Client: The target is a Fis family transcriptional regulator from Spongiibacter.

Target sequence: MRKTDKHRERQIIDALNTVCERALERSLPGFTWLTHHVDYQRFPNSLTVFCIVEGNAPDSEAWLVEAVCKALRDCNIPLPSNRCHCLSEASYQQRFG

Starting minibinder sequence: QEEKIKIVEEFIEKKPSLLKELSPEAFEEAYEILVKERGISEEDAVYLMALYLVKKRGMSFKEIASLAIGGKNEDESRRLFYKAMKKIKKQ

All structures and effects here come from comparing computed predictions, not from measurements.

Would you expect the binder mutation R79->I to loosen its hold on the target?

Consultant: Yes, the predicted hold is far looser. In the starting design, R79 on binder helix 5 lies against target W33 and forms a salt bridge with target E89. Isoleucine has neither the reach nor the charge for that pairing, and the mutant cannot be placed reliably on the target. The start remains the parent sequence, the best design so far, on which each mutant is built.

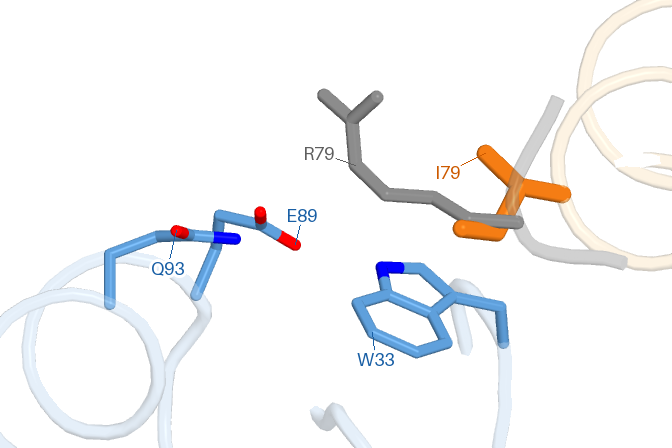
R79->I near target W33, E89 and Q93, with the old side chain gray, the new one orange and target residues blue. Here and below, any dashes link polar atoms that lie close in one sampled model; the text goes by what most predictions agree on, which may be fewer bonds.

Client: Explain briefly how R78->D changes binding.

Consultant: It severely erodes predicted binding. Binder R78, also on helix 5, hydrogen bonds to T35 and H36 on a target strand. Aspartate is much shorter and accepts hydrogen bonds where arginine donates them, so it probably cannot keep those links. No dependable complex emerges, and R78 stays.

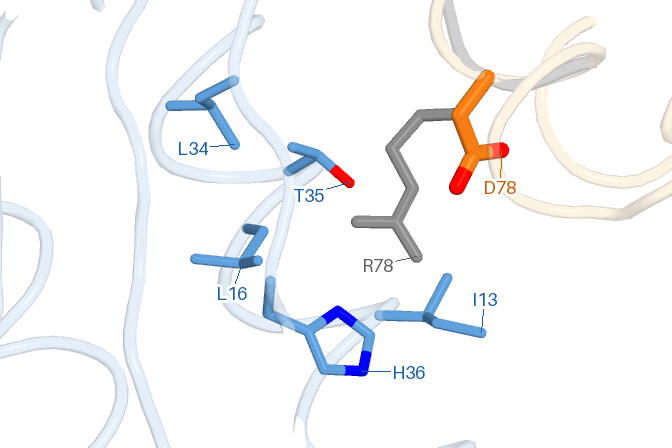
R78->D, laid onto the parent's pose, near target I13, T35 and H36.

Client: Consider K62->S + R79->E. Does it raise, lower or preserve binding?

Consultant: It lowers predicted binding sharply, leaving the binder's position uncertain. K62 on binder helix 4 hydrogen bonds to target T18, which serine may be too short to reach. Glutamate at 79 would put a negative charge beside target E89. Either mutation could be responsible, and neither is kept.

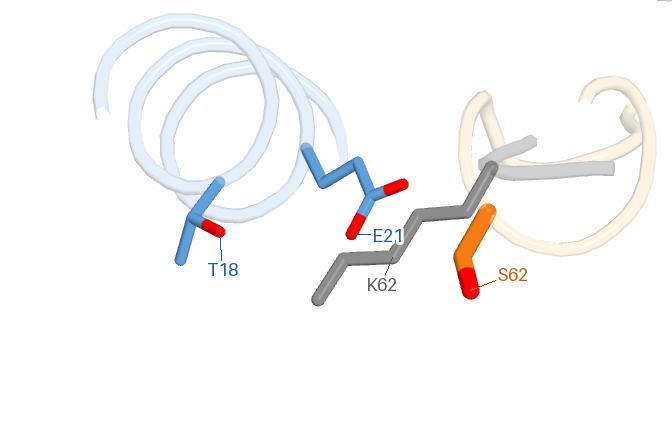
K62->S beside target T18 and E21.

Client: Compared with the parent sequence, does A65->L + R79->A improve binding?

Consultant: No, modelled binding declines steeply, with no trustworthy bound arrangement. A65 on binder helix 4 only grazes target N17, so leucine might crowd that spot, while alanine at 79 gives up the side chain that meets target W33 and E89. The two effects cannot be separated.

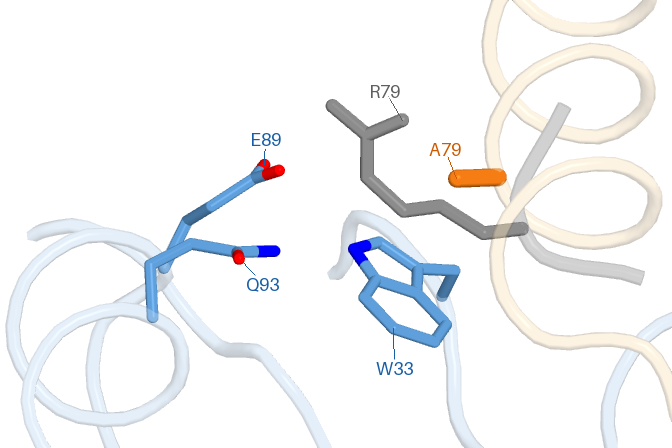
R79->A with target W33, E89 and Q93.

Client: How would D75->R change the interaction with the target?

Consultant: It is predicted to strengthen it greatly. D75 on binder helix 5 hydrogen bonds to target T35 and Y92. Arginine keeps the bond and packing with T35, drops Y92 and bonds to the backbone of target H36. Its long, hydrogen-donating side chain seems well suited to this strand. Elsewhere, binder R78 and K83 gain packing against target I13 and T32 respectively, while binder F61 leaves target L24. This mutant becomes the parent sequence.

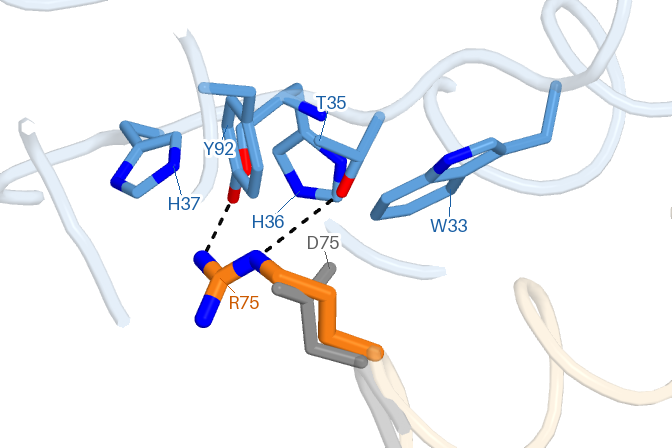
D75->R among target W33, T35, H36, H37 and Y92.

Client: How would Y31->K change the binder's engagement with the target?

Consultant: It strengthens predicted engagement. Position 31 is on binder helix 2, where neither tyrosine nor lysine makes lasting contact with the target. Binder R78 even loses its packing on target I13, so the contacts do not explain the gain. Y31->K joins D75->R in the parent sequence.

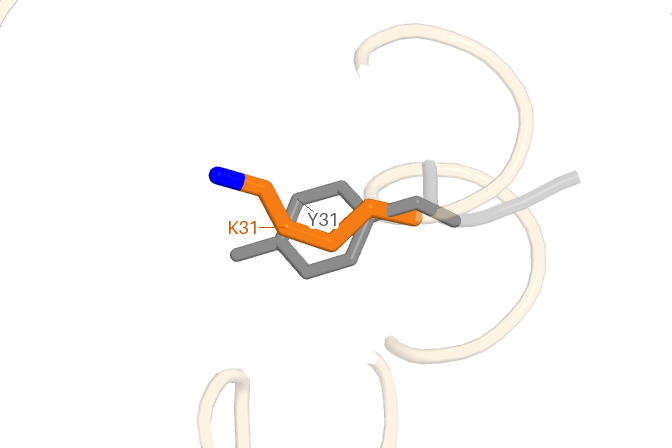
Y31->K, with no target residue close enough to draw.

Client: Would you expect M85->R to loosen the binder's hold?

Consultant: Yes, the modelled hold loosens drastically, and the binder finds no convincing placement. M85 on binder helix 5 only brushes target L24, so lost contact alone says little. A charged group may be unwelcome beside that leucine, or methionine may support the binder's own fold. M85 stays.

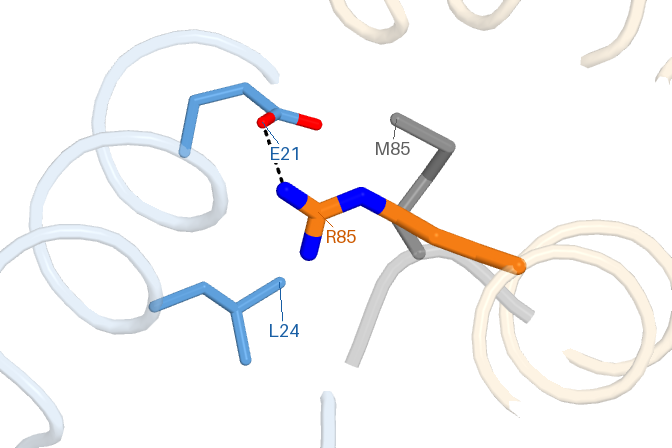
M85->R near target E21 and L24.

Client: How does R75->K + Y82->I change binding?

Consultant: It erodes predicted binding. In the current parent sequence, R75 rests on target W33, T35 and H37 and hydrogen bonds to T35 and the H36 backbone. Lysine retains only the H36 and H37 contacts. Y82 on binder helix 5 hydrogen bonds to target N17 and packs against N17, C20, W33 and L34, whereas isoleucine touches target C20, F31 and W33 without those bonds. Binder R78 also trades its bond to target H36 for bonds to N17 and the I13 backbone. Neither mutation is carried forward.

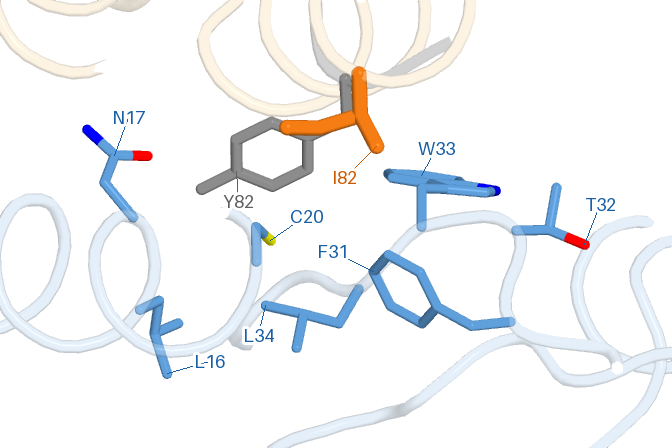
Y82->I among target N17, C20, F31, W33 and L34.

Client: Take S77->F. Is binding raised, lowered or preserved?

Consultant: It is predicted to be much lower, with no well-defined complex. S77 on binder helix 5 has no persistent target contact, so the interface offers no direct explanation. A bulky ring might disturb how this helix sits against the rest of the binder.

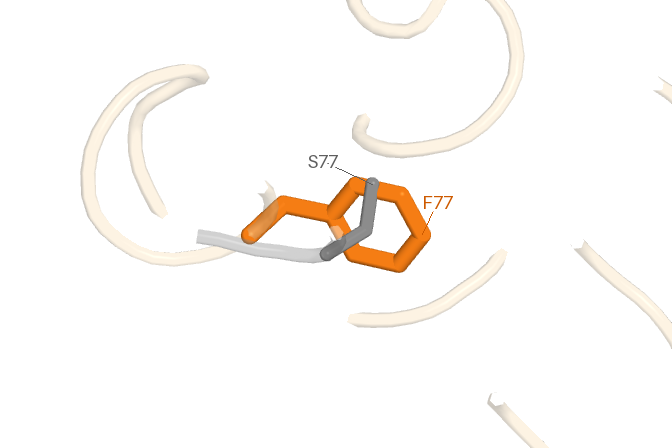
S77->F, with no target residue near enough to show.

Client: Does the F11->L + K90->E mutant bind better than the parent sequence?

Consultant: Yes, predicted binding improves. Position 11 is on binder helix 1 and position 90 is near the end of helix 5, and neither steadily touches the target before or after. The contacts reveal neither the cause nor which mutation matters. Both enter the parent sequence, alongside Y31->K and D75->R.

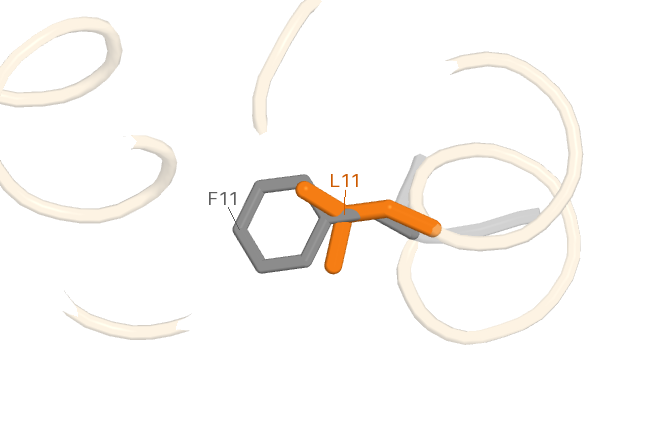
F11->L, with no target residue within drawing range.

Client: How would R79->E alone change the interaction?

Consultant: It is expected to weaken it greatly. In this parent sequence, R79 lies against target W33, though without the earlier salt bridge to target E89. The mutant docks differently, with its glutamate paired to target R10. That new salt bridge apparently does not make up for leaving the original arrangement.

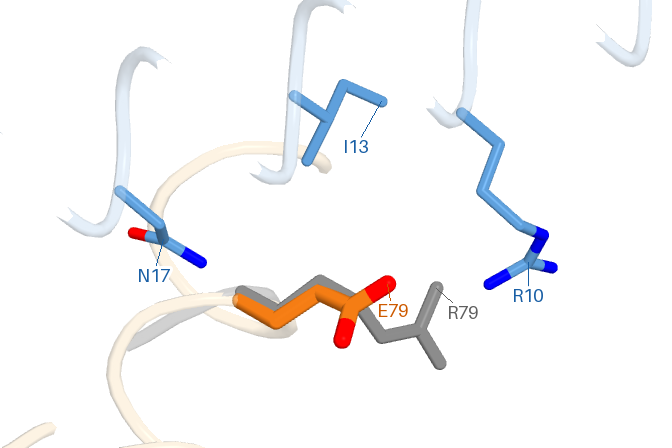
R79->E, with the old binder laid onto the new pose, near target R10, I13 and N17.

Client: What would R78->T + K86->N do to engagement with the target?

Consultant: It weakens modelled engagement by a wide margin. Threonine loses binder R78's hydrogen bonds to target T35 and H36 and just skims target L34. K86 on binder helix 5 lies along target L24, F31 and T32 and bonds to the F31 backbone. Asparagine keeps the L24 packing and bonds to the T32 backbone instead. Both replacements may be too short, though their shares of the loss are unknown.

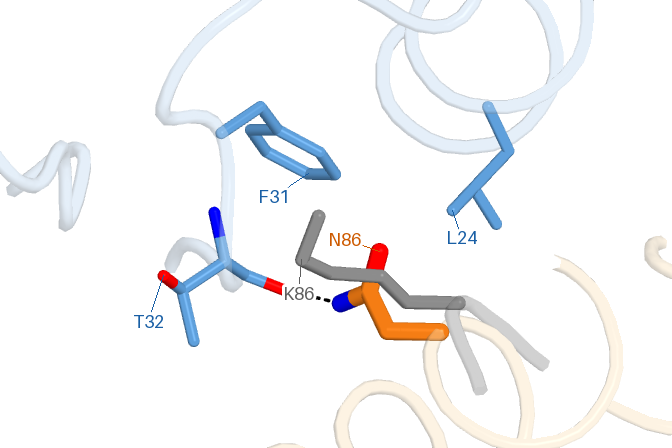
K86->N beside target L24, F31 and T32.

Client: Would you expect R79->F to loosen the hold?

Consultant: Yes, the computed hold is far weaker. Phenylalanine still packs against target W33, but binder K86 loses its packing on target F31. Covering the tryptophan thus seems insufficient. Arginine's positive charge may matter, since cations interact favorably with aromatic rings.

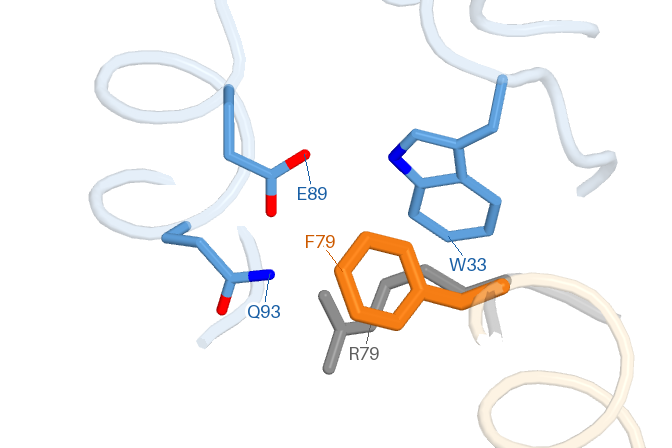
R79->F with target W33, E89 and Q93.

Client: Explain briefly how Y82->V + M85->I affects binding.

Consultant: It erodes predicted binding heavily, and no reliable docking remains. Valine cannot supply binder Y82's side-chain hydrogen bonds to target N17, and offers less surface to target C20, W33 and L34. Both new residues also branch close to the backbone, which could strain helix 5. The blame cannot be assigned to just one.

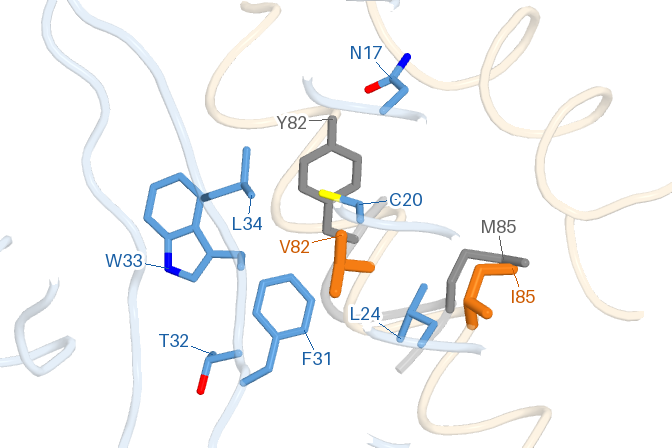
Y82->V + M85->I near target N17, C20, L24, W33 and L34.

Client: Consider R75->Y. Does it raise, lower or preserve binding?

Consultant: It lowers modelled binding dramatically. Tyrosine makes only glancing contact with target T35, losing arginine's hydrogen bonds to T35 and H36 and its packing on target W33 and H37. A rigid ring probably cannot follow the strand as a flexible chain does.

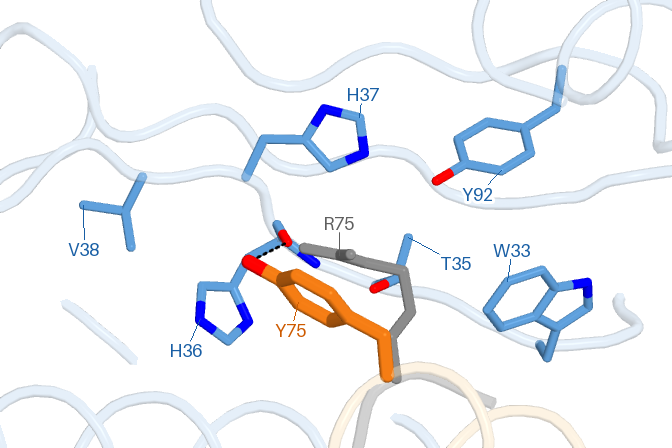
R75->Y among target W33, T35, H36 and H37.

Client: Against the parent sequence, is binding improved with K86->Y?

Consultant: No, predicted binding is far poorer. Tyrosine still lies against target L24 and F31, but gives up lysine's packing on target T32 and its hydrogen bond to the F31 backbone. Binder F61 regains contact with target L24, apparently without making up the difference. This site seems to need lysine's polar tip as well as packing.

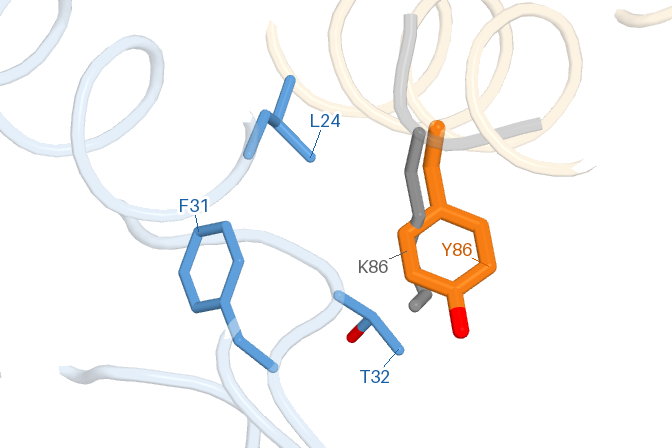
K86->Y beside target L24, F31 and T32.

Client: How would P16->A + R75->N change the interaction?

Consultant: The predicted interaction becomes much weaker, and the binder's placement is doubtful. P16 sits in a binder loop without stable target contact, though replacing proline could alter that loop's shape. Asparagine at 75 is probably too short to span target W33 to H37 as arginine does. Either could contribute.

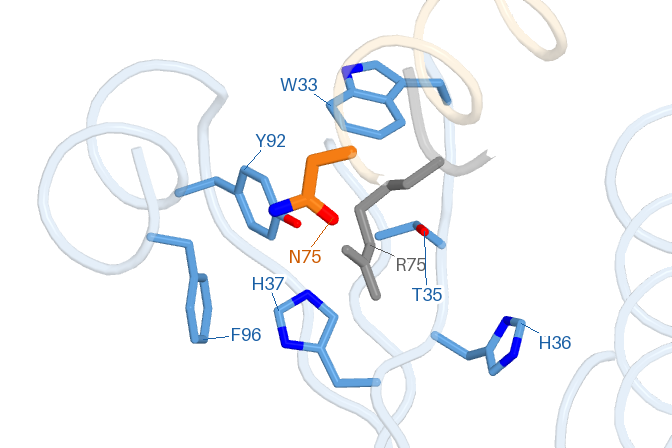
R75->N near target W33, T35, H36, H37 and Y92.

Client: How would R75->G change the binder's engagement?

Consultant: It would weaken it, according to the prediction. Glycine keeps none of binder R75's contacts, although binder K83 picks up packing on target W33. The decline is smaller than with tyrosine, suggesting that an empty space here costs less than an ill-fitting ring. R75 stays.

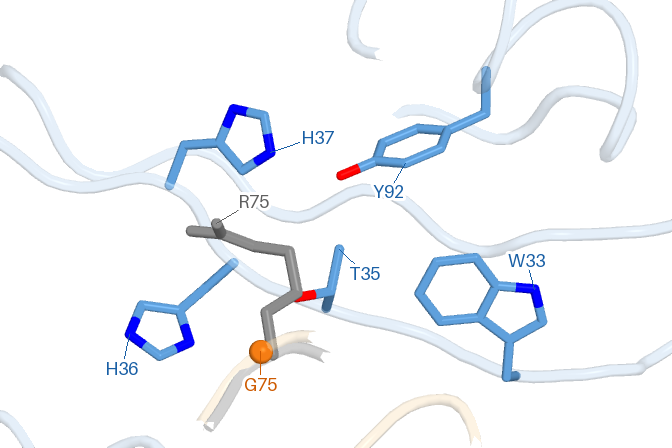
R75->G near target W33, T35, H36, H37 and Y92.

Client: Would you expect Y82->F to loosen the hold on the target?

Consultant: Yes, the predicted hold loosens severely. The ring still meets target N17, C20 and W33, but without the hydroxyl, the hydrogen bonds to the side chain and backbone of N17 disappear. Packing on target L34 goes too, as does binder R78's bond to target H36. This points to the hydroxyl as an anchor, although the milder loss with R75->K + Y82->I suggests that rearranged contacts can partly compensate.

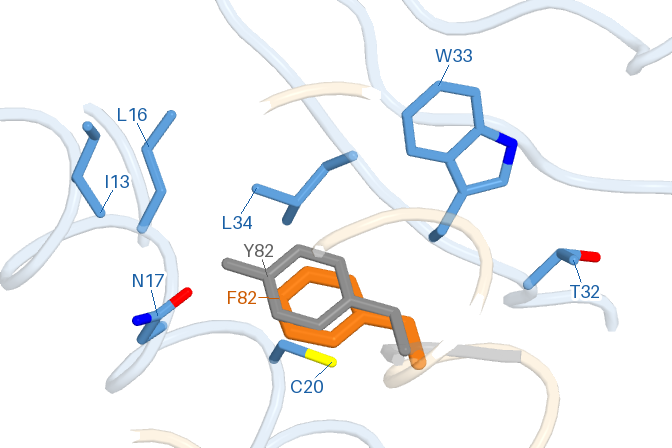
Y82->F among target N17, C20, W33 and L34.

Client: Which design ranks best overall?

Consultant: The one carrying F11->L + Y31->K + D75->R + K90->E. It is predicted to bind far better than the start, with a confidently modelled interface.

Its sequence: QEEKIKIVEELIEKKPSLLKELSPEAFEEAKEILVKERGISEEDAVYLMALYLVKKRGMSFKEIASLAIGGKNERESRRLFYKAMKKIKEQ

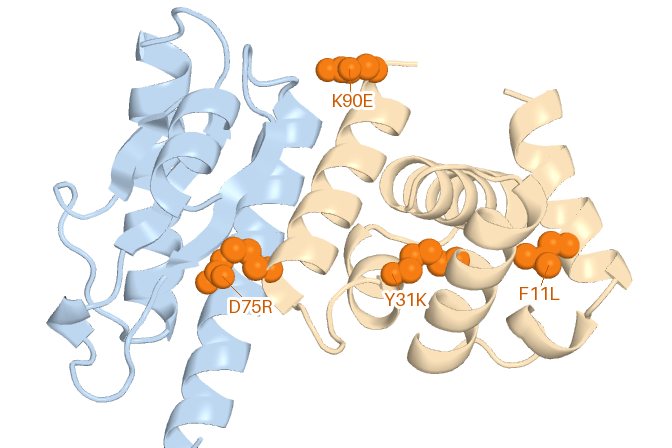
The whole final complex, with the target pale blue, the binder pale orange and side chains that differ from the start as orange spheres.

Client: What does this target want from a binder?

Consultant: The predictions favor a helix that lays long, positively charged side chains along the target strand from T32 to H37. Binder R75 and R78 hydrogen bond to target T35 and H36, binder R79 covers target W33, binder K83 meets target T32, and binder K86 reaches target L24 and the F31 backbone. Binder position 82 does best as tyrosine, with its ring against target C20, W33 and L34 and its hydroxyl at target N17. Binder F61 and E74 add packing on the neighboring target helix.

The predictions disfavor acidic, short or aromatic replacements for the arginines where tried, loss of the hydroxyl at binder 82, a bulky ring at 77 or 86 and arginine at 85. Away from the interface, they favor binder K31 and the pair L11 and E90, for reasons the contacts do not show.